# Mutating a minibinder against a Gloeothece DUF29 protein

The starting design is a 66-residue minibinder that lays two helices across a largely helical site on its target, a DUF29 domain-containing protein from Gloeothece. All structures and effects here come from prediction, and no binding was measured.

Target sequence: MQTYDGDFYQWTVEQAQALRQRDLDSLDWDNLIEEIESLGKSDYARVSSKVMRIIQHKLKIDYVAIPECIKHWQHEIKVWQKDIKRQISPSMIRKLLVDLDELFLDAKDLVLDEYDVELPQECPYSLDELVSSEKR

Starting design: PSYIEVLRDLLEALEEFAEALREEKAELGENASPELIQMIEDLEDMIENLRAYLRRMEAEEAAAAQ

In silico complex, binder last:
């Protein structure tokens, strides 16, 4: 077992115990926040990337509209929406709302790199319809 | 215990502590200190982040099992 991995594992067990015992002197508060925040940032990055891909694919369905591709693009959206539903939290929703314009611009750039089409200036989709199954 | 089980135990411990602090805040009302309020906010952020992380790990395990 690697010393680093073992130290984090043991540290985590000790912090859980200190929390339950209300032993504030033993709590490594700043490192708890930092380590868990690091896990959440990685998790947010995964969720926000899927939201961007959903926007990209909705733009392709709505504006590129290649008949042979639509079923595949719809399937990929459904898969990502299912994954998001398992992971999304209220704090992520608030952060996604703040980031939505940026995610749309990233998605728009990807579509325009591949297809010569005219796309909306602003995101035509609500976050609600992006993260859950719904009508277009 | 596995790494996921250790983190799930940490999550449970954080939730228990947050509940205790929320009860204290409710009893103090307007007298709740800024430090208590900040600690509750930090706990809520940690709980949300850890829940999301564990939910993803469970989804990945379920996908790998199929």

Helix 1 runs from target F8 and Y9 toward R20 and R22, while helix 2 crosses target W29, I36 and D43. Residues belong to the binder unless marked as the target's. Each design is compared with the working design, the best so far.

## L to F at position 7, E to D at 16, R to P at 56, A to S at 59

Problem: In helix 1, L7 grazes target T12 and E16 forms a salt bridge with target R20. In helix 2, R56 pairs with target D43 and A59 brushes target R86. Characterise the effect on binding.

Solution: Predicted binding suffers greatly, and no reliable pose emerges. Proline removes a charge and may disrupt the helix, though the other mutations could contribute.

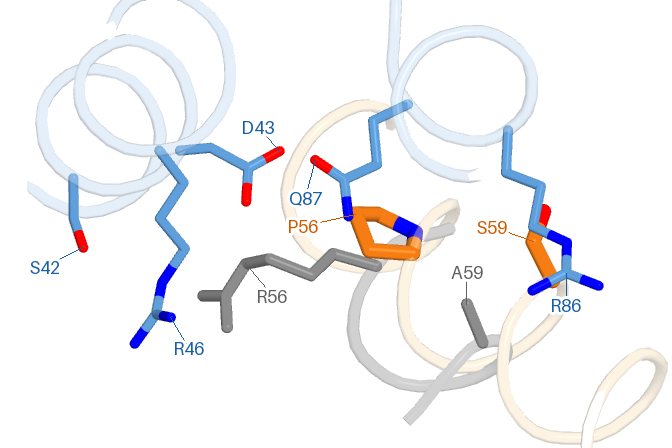
R to P at 56 and A to S at 59, overlaid on the earlier pose near target D43 and R86 (old side chains gray, new orange, target blue). Only one of the repeated predictions is pictured each time, with dashes for its possible hydrogen bonds; some don't hold up in repeat predictions, and the text doesn't count them.

## D to E at position 42, L to R at 50, R to L at 56

Problem: Along helix 2, D42 hydrogen-bonds to target W29, L50 meets target I36, and R56 pairs with target D43. How is recognition affected?

Solution: Predicted recognition suffers badly, leaving the pose uncertain. Putting charge against a hydrophobic residue while removing a salt bridge may be responsible.

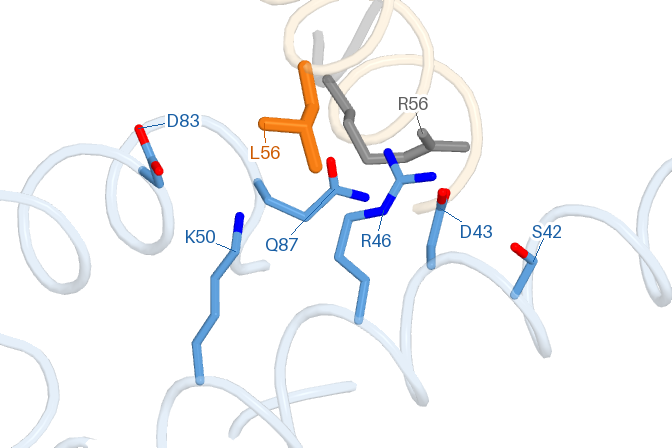
R to L at 56, near target D43, R46 and Q87.

## L to M at position 7, L to I at 10

Problem: L7 grazes target T12, while L10 nestles against target T12, A16 and L32. What affinity change is expected?

Solution: A large predicted decrease, without a dependable pose. Isoleucine branches close to the backbone and may fit poorly here, but neither mutation is tested alone.

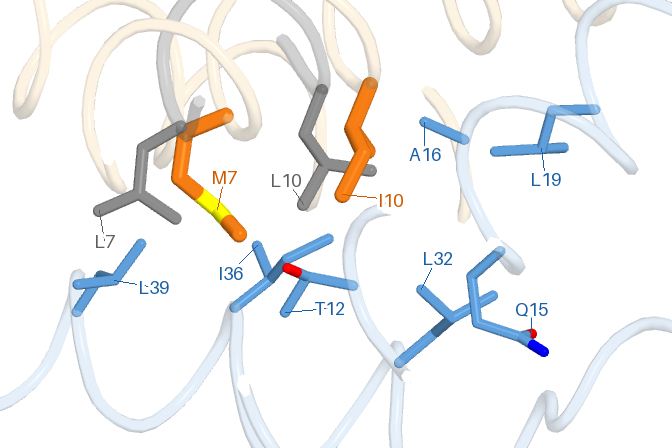
L to I at 10 and L to M at 7, near target T12, A16 and L32.

## D to N at position 9, L to I at 10, E to D at 16, E to L at 48

Problem: D9 and E16 pair with target R20, L10 contacts target T12, A16 and L32, and E48 hydrogen-bonds to target S91's backbone. Does binding get worse or better?

Solution: Much worse, the prediction suggests, with no trustworthy pose. Isoleucine at 10 is again a suspect, and leucine cannot supply E48's side-chain hydrogen bond.

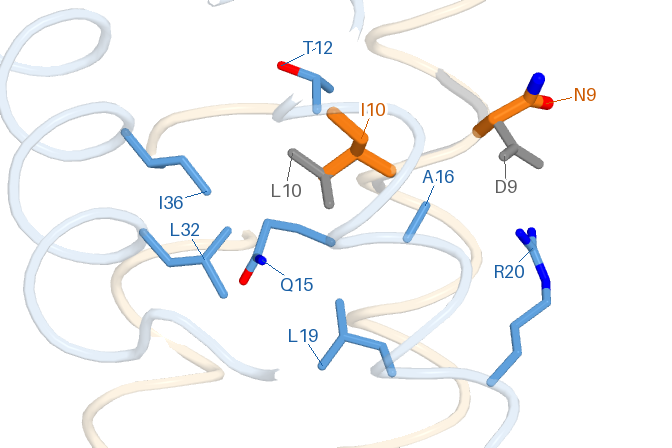
L to I at 10 and D to N at 9, overlaid on the earlier pose near target A16 and R20.

## L to K at position 28, M to R at 39, A to P at 52

Problem: L28 has no lasting contact. In helix 2, M39 rests on target W29 and A52 skims target D43, Q87 and M92. Does complementarity improve?

Solution: No, modelled binding worsens. R39 still meets target W29 and P52 touches target S89, but D42's hydrogen bond and L50's packing disappear. Proline may distort the helix.

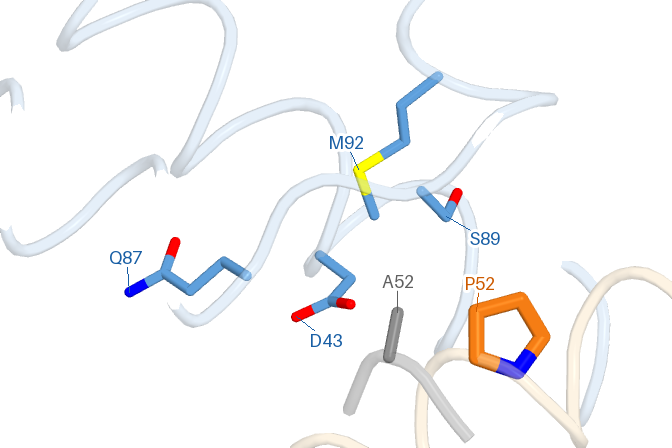
A to P at 52, near target Q87 and S89.

## P to L at position 1, A to P at 20, L to V at 43, R to K at 56

Problem: P1 lies on target Y9, A20 brushes target R22, L43 meets target W29, and R56 pairs with target D43. Is this an upgrade?

Solution: No, it is a predicted sideways move, and the starting design stays. V43 retains its contact and P20 presses on target R22. K56 keeps the salt bridge, suggesting that either positive side chain can serve.

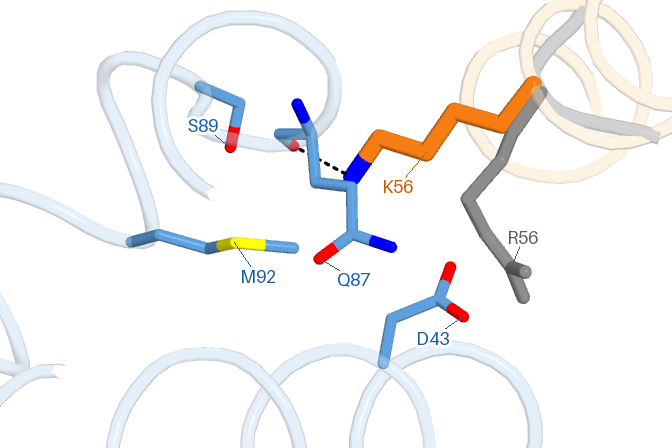
R to K at 56 near target D43 and Q87, with the old binder overlaid on the new pose.

## M to F at position 39, R to K at 55

Problem: M39 rests on target W29, and R55 grazes target R86. Characterise the effect on binding.

Solution: Computed binding suffers severely, and the pose is unreliable. A rigid ring may fit beside the tryptophan less easily than flexible methionine, although the cause is unresolved.

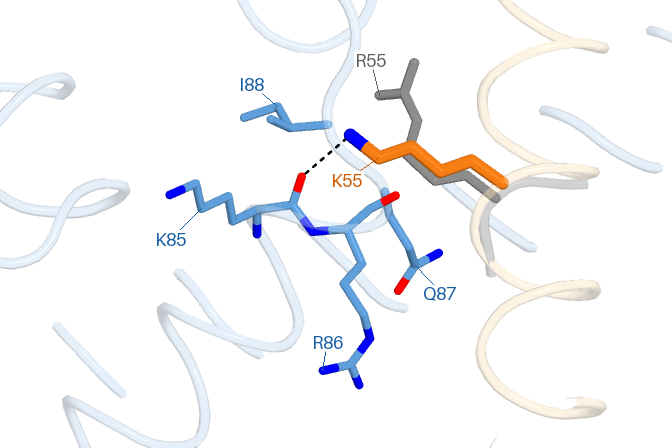
R to K at 55, near target R86.

## S to N at position 2, A to I at 20, L to R at 50, A to T at 59

Problem: S2, A20 and A59 lightly touch target Y9, R22 and R86 respectively, while L50 meets target I36. What happens to recognition?

Solution: Predicted recognition falls sharply, with no convincing pose. Both designs carrying R50 fare this way, hinting that charge is unwelcome there.

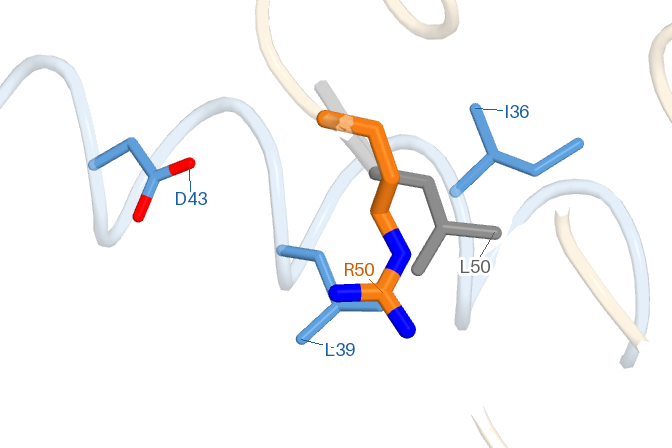
L to R at 50, near target I36 and L39.

## L to Y at position 7, Y to H at 53

Problem: L7 grazes target T12, and Y53 in helix 2 lies against target L39. What affinity change is expected?

Solution: A predicted increase, making this the working design. Y7 reaches target F8 and L39, while H53 keeps target L39 and hydrogen-bonds to target D43. These gains apparently outweigh contacts lost by D42 and L50.

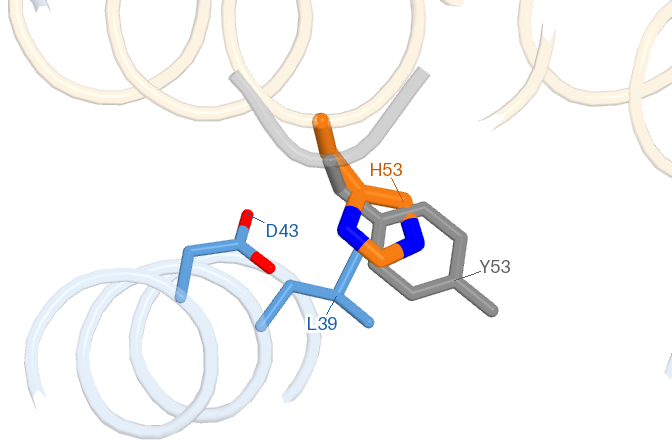
Y to H at 53, near target L39 and D43.

## Y to I at position 7, F to D at 17

Problem: In helix 1, Y7 contacts target F8 and L39, and F17 contacts target L19, R22 and W29. Is binding worse or better?

Solution: Far worse by prediction, and no firm pose forms. Both rings are gone, and aspartate probably suits F17's largely hydrophobic surroundings poorly.

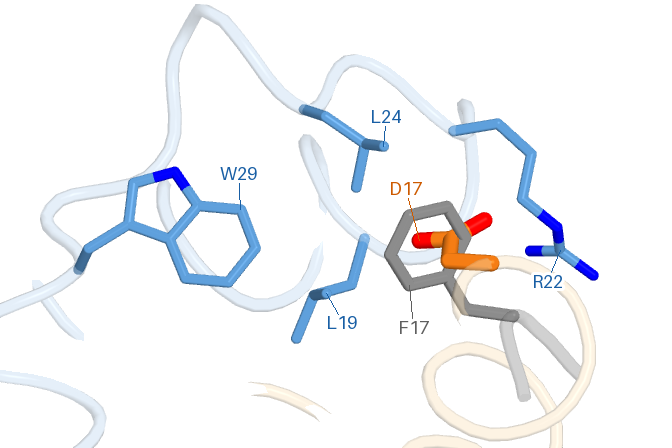
F to D at 17, near target L19, R22 and W29.

## P to Q at position 1, D to N at 45, H to Y at 53, R to E at 55

Problem: P1 touches target Y9, D45 has no stable partner, H53 hydrogen-bonds to target D43, and R55 leans on target R86. Does complementarity improve?

Solution: No, predicted binding worsens. Y53 packs without the hydrogen bond, Q1 loosens and E55 loses contact. Together these may outweigh D42's renewed bond to target W29.

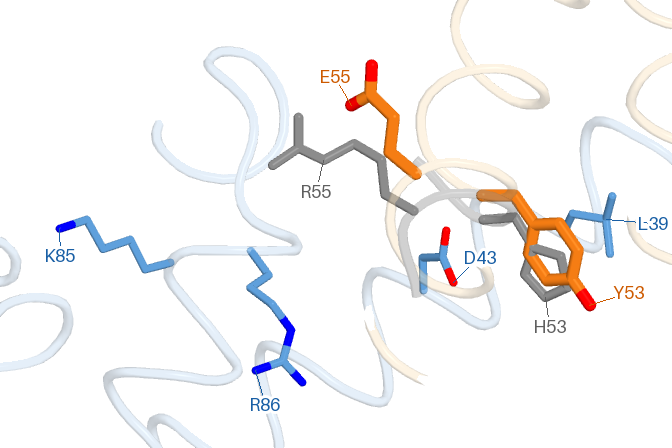
H to Y at 53 and R to E at 55, near target D43 and R86.

## Y to S at position 3, F to S at 17

Problem: Y3 sits against target F8, and F17 against target L19, R22 and W29. Is this an upgrade on the working design?

Solution: No, it is a predicted downgrade. S3 loses contact and S17 only skims target L19 and L24. Serine seems too small to replace the lost packing.

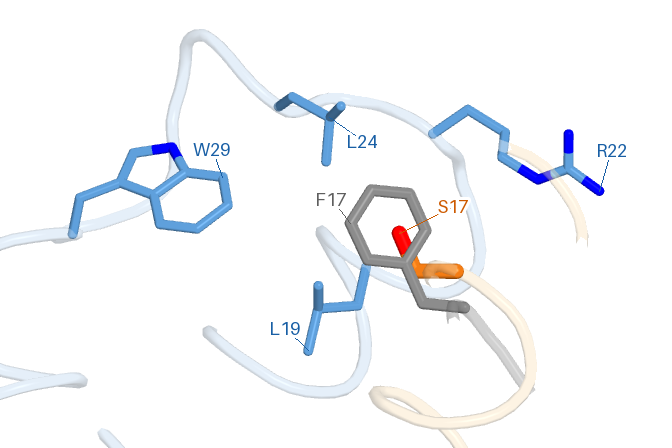
F to S at 17, near target L19 and L24.

## V to M at position 6, A to G at 13, L to M at 14, E to A at 41

Problem: V6 contacts target Y9 and T12, A13 target A16, L19 and R20, and L14 target L19. E41 has no regular partner. Characterise the effect on binding.

Solution: Modelled binding improves, and this becomes the working design. M6 adds target F8, M14 adds target I36, and Y7 now hydrogen-bonds to target E35. G13 touches less, so methionine's longer reach is a plausible explanation.

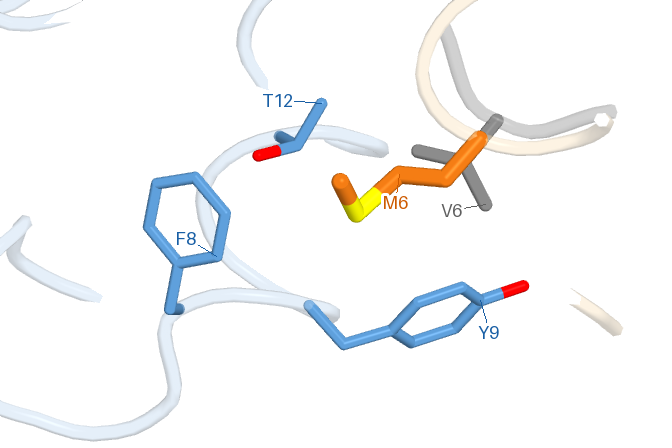
V to M at 6, near target F8, Y9 and T12.

## F to L at position 17, E to P at 30

Problem: F17 now spans target L19, R22, L24, L27 and W29, while E30 in the loop has no persistent contact. How does recognition respond?

Solution: Predicted recognition looks essentially the same, so the working design stays. L17 keeps only target R22 and L24, suggesting that a smaller hydrophobic side chain suffices.

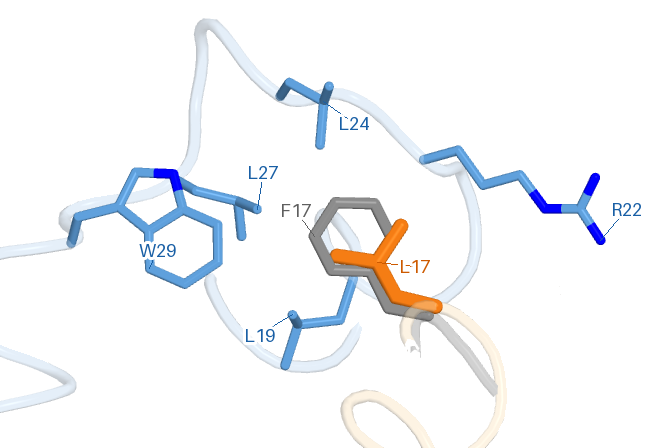
F to L at 17, near target R22, L24 and W29.

## D to N at position 9, F to L at 17, A to S at 52

Problem: D9 pairs with target R20, F17 spans the patch around target L24, and A52 brushes target Q87 and its neighbours. What affinity change is expected?

Solution: A predicted increase, and these mutations are kept. N9 gives up the salt bridge, and L17 contacts target L19, R22 and L24. S52's hydroxyl can offer what alanine cannot, and its new hydrogen bond to target Q87's backbone may explain the gain.

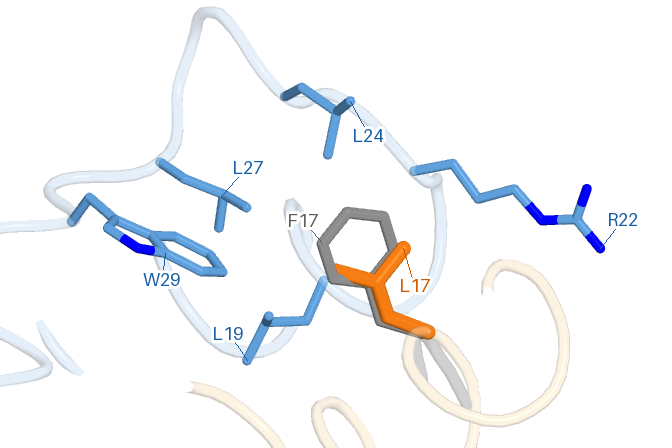
F to L at 17, near target L19, R22 and L24.

## P to S at position 1, L to Y at 11, N to G at 31, N to I at 49

Problem: P1 touches target Y9, and N49 in helix 2 touches target I36. L11 and N31 make no consistent contact. Does binding get worse or better?

Solution: Better, according to the prediction, giving a new working design. S1, Y11 and G31 have no steady partners, but I49 covers target I36, L39 and G40. That hydrophobic fit is the likeliest contributor.

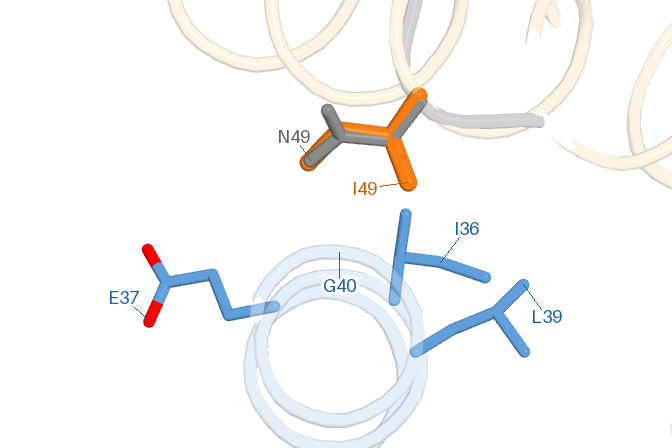
N to I at 49, near target I36, L39 and G40.

## M to S at position 6, M to Q at 39, R to L at 55

Problem: M6 contacts target F8, Y9 and T12, M39 contacts target L24 and W29, and R55 grazes target R86 and I88. Does complementarity improve?

Solution: No, computed binding worsens. S6 loses target Y9 and Q39 loses both partners, probably because polar replacements cover these surfaces poorly.

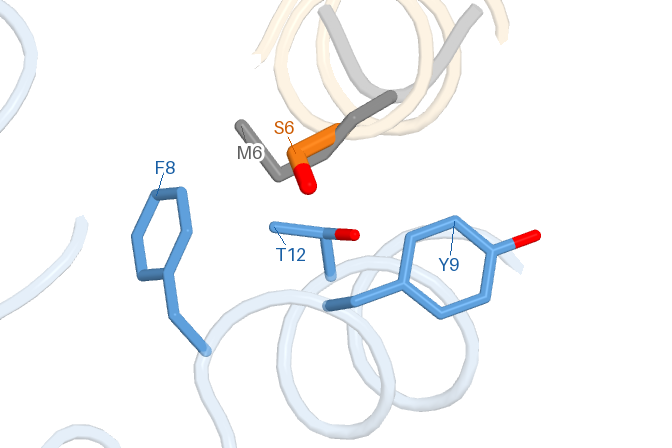
M to S at 6, near target F8, Y9 and T12.

## What this target wants

The best design is the one that introduces I49. It has a confidently modelled interface and ranks far above the start.

Final design: SSYIEMYRNLYEGMEELAEALREEKAELGEGASPELIQMIADLEDMIEILRSHLRRMEAEEAAAAQ

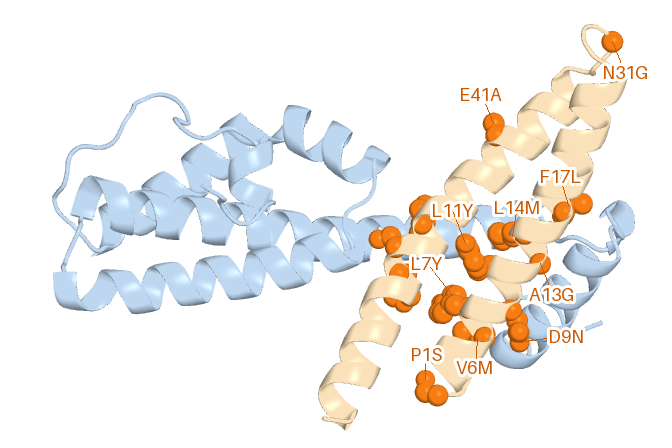
The final complex, with the target pale blue, the binder pale orange and changed side chains as orange spheres.

Mutations always come in groups, so individual preferences are inferences. In helix 1, the predictions favor hydrophobic coverage from M6, L10, M14 and L17, with Y7 packing on target L39 and bonding to target E35. Acidic residues at 12 and 16 pair with target R20.

In helix 2, they favor hydrophobic side chains at 39, 43, 46, 49 and 50, across the target patch from W29 to L39. Polar partners border it: E48 for target S91, S52 for target Q87's backbone, and H53 plus a positive residue at 56 for target D43.

The predictions argue against isoleucine at 10, serine or aspartate at 17, replacing M39, arginine at 50, and proline at 52 or 56.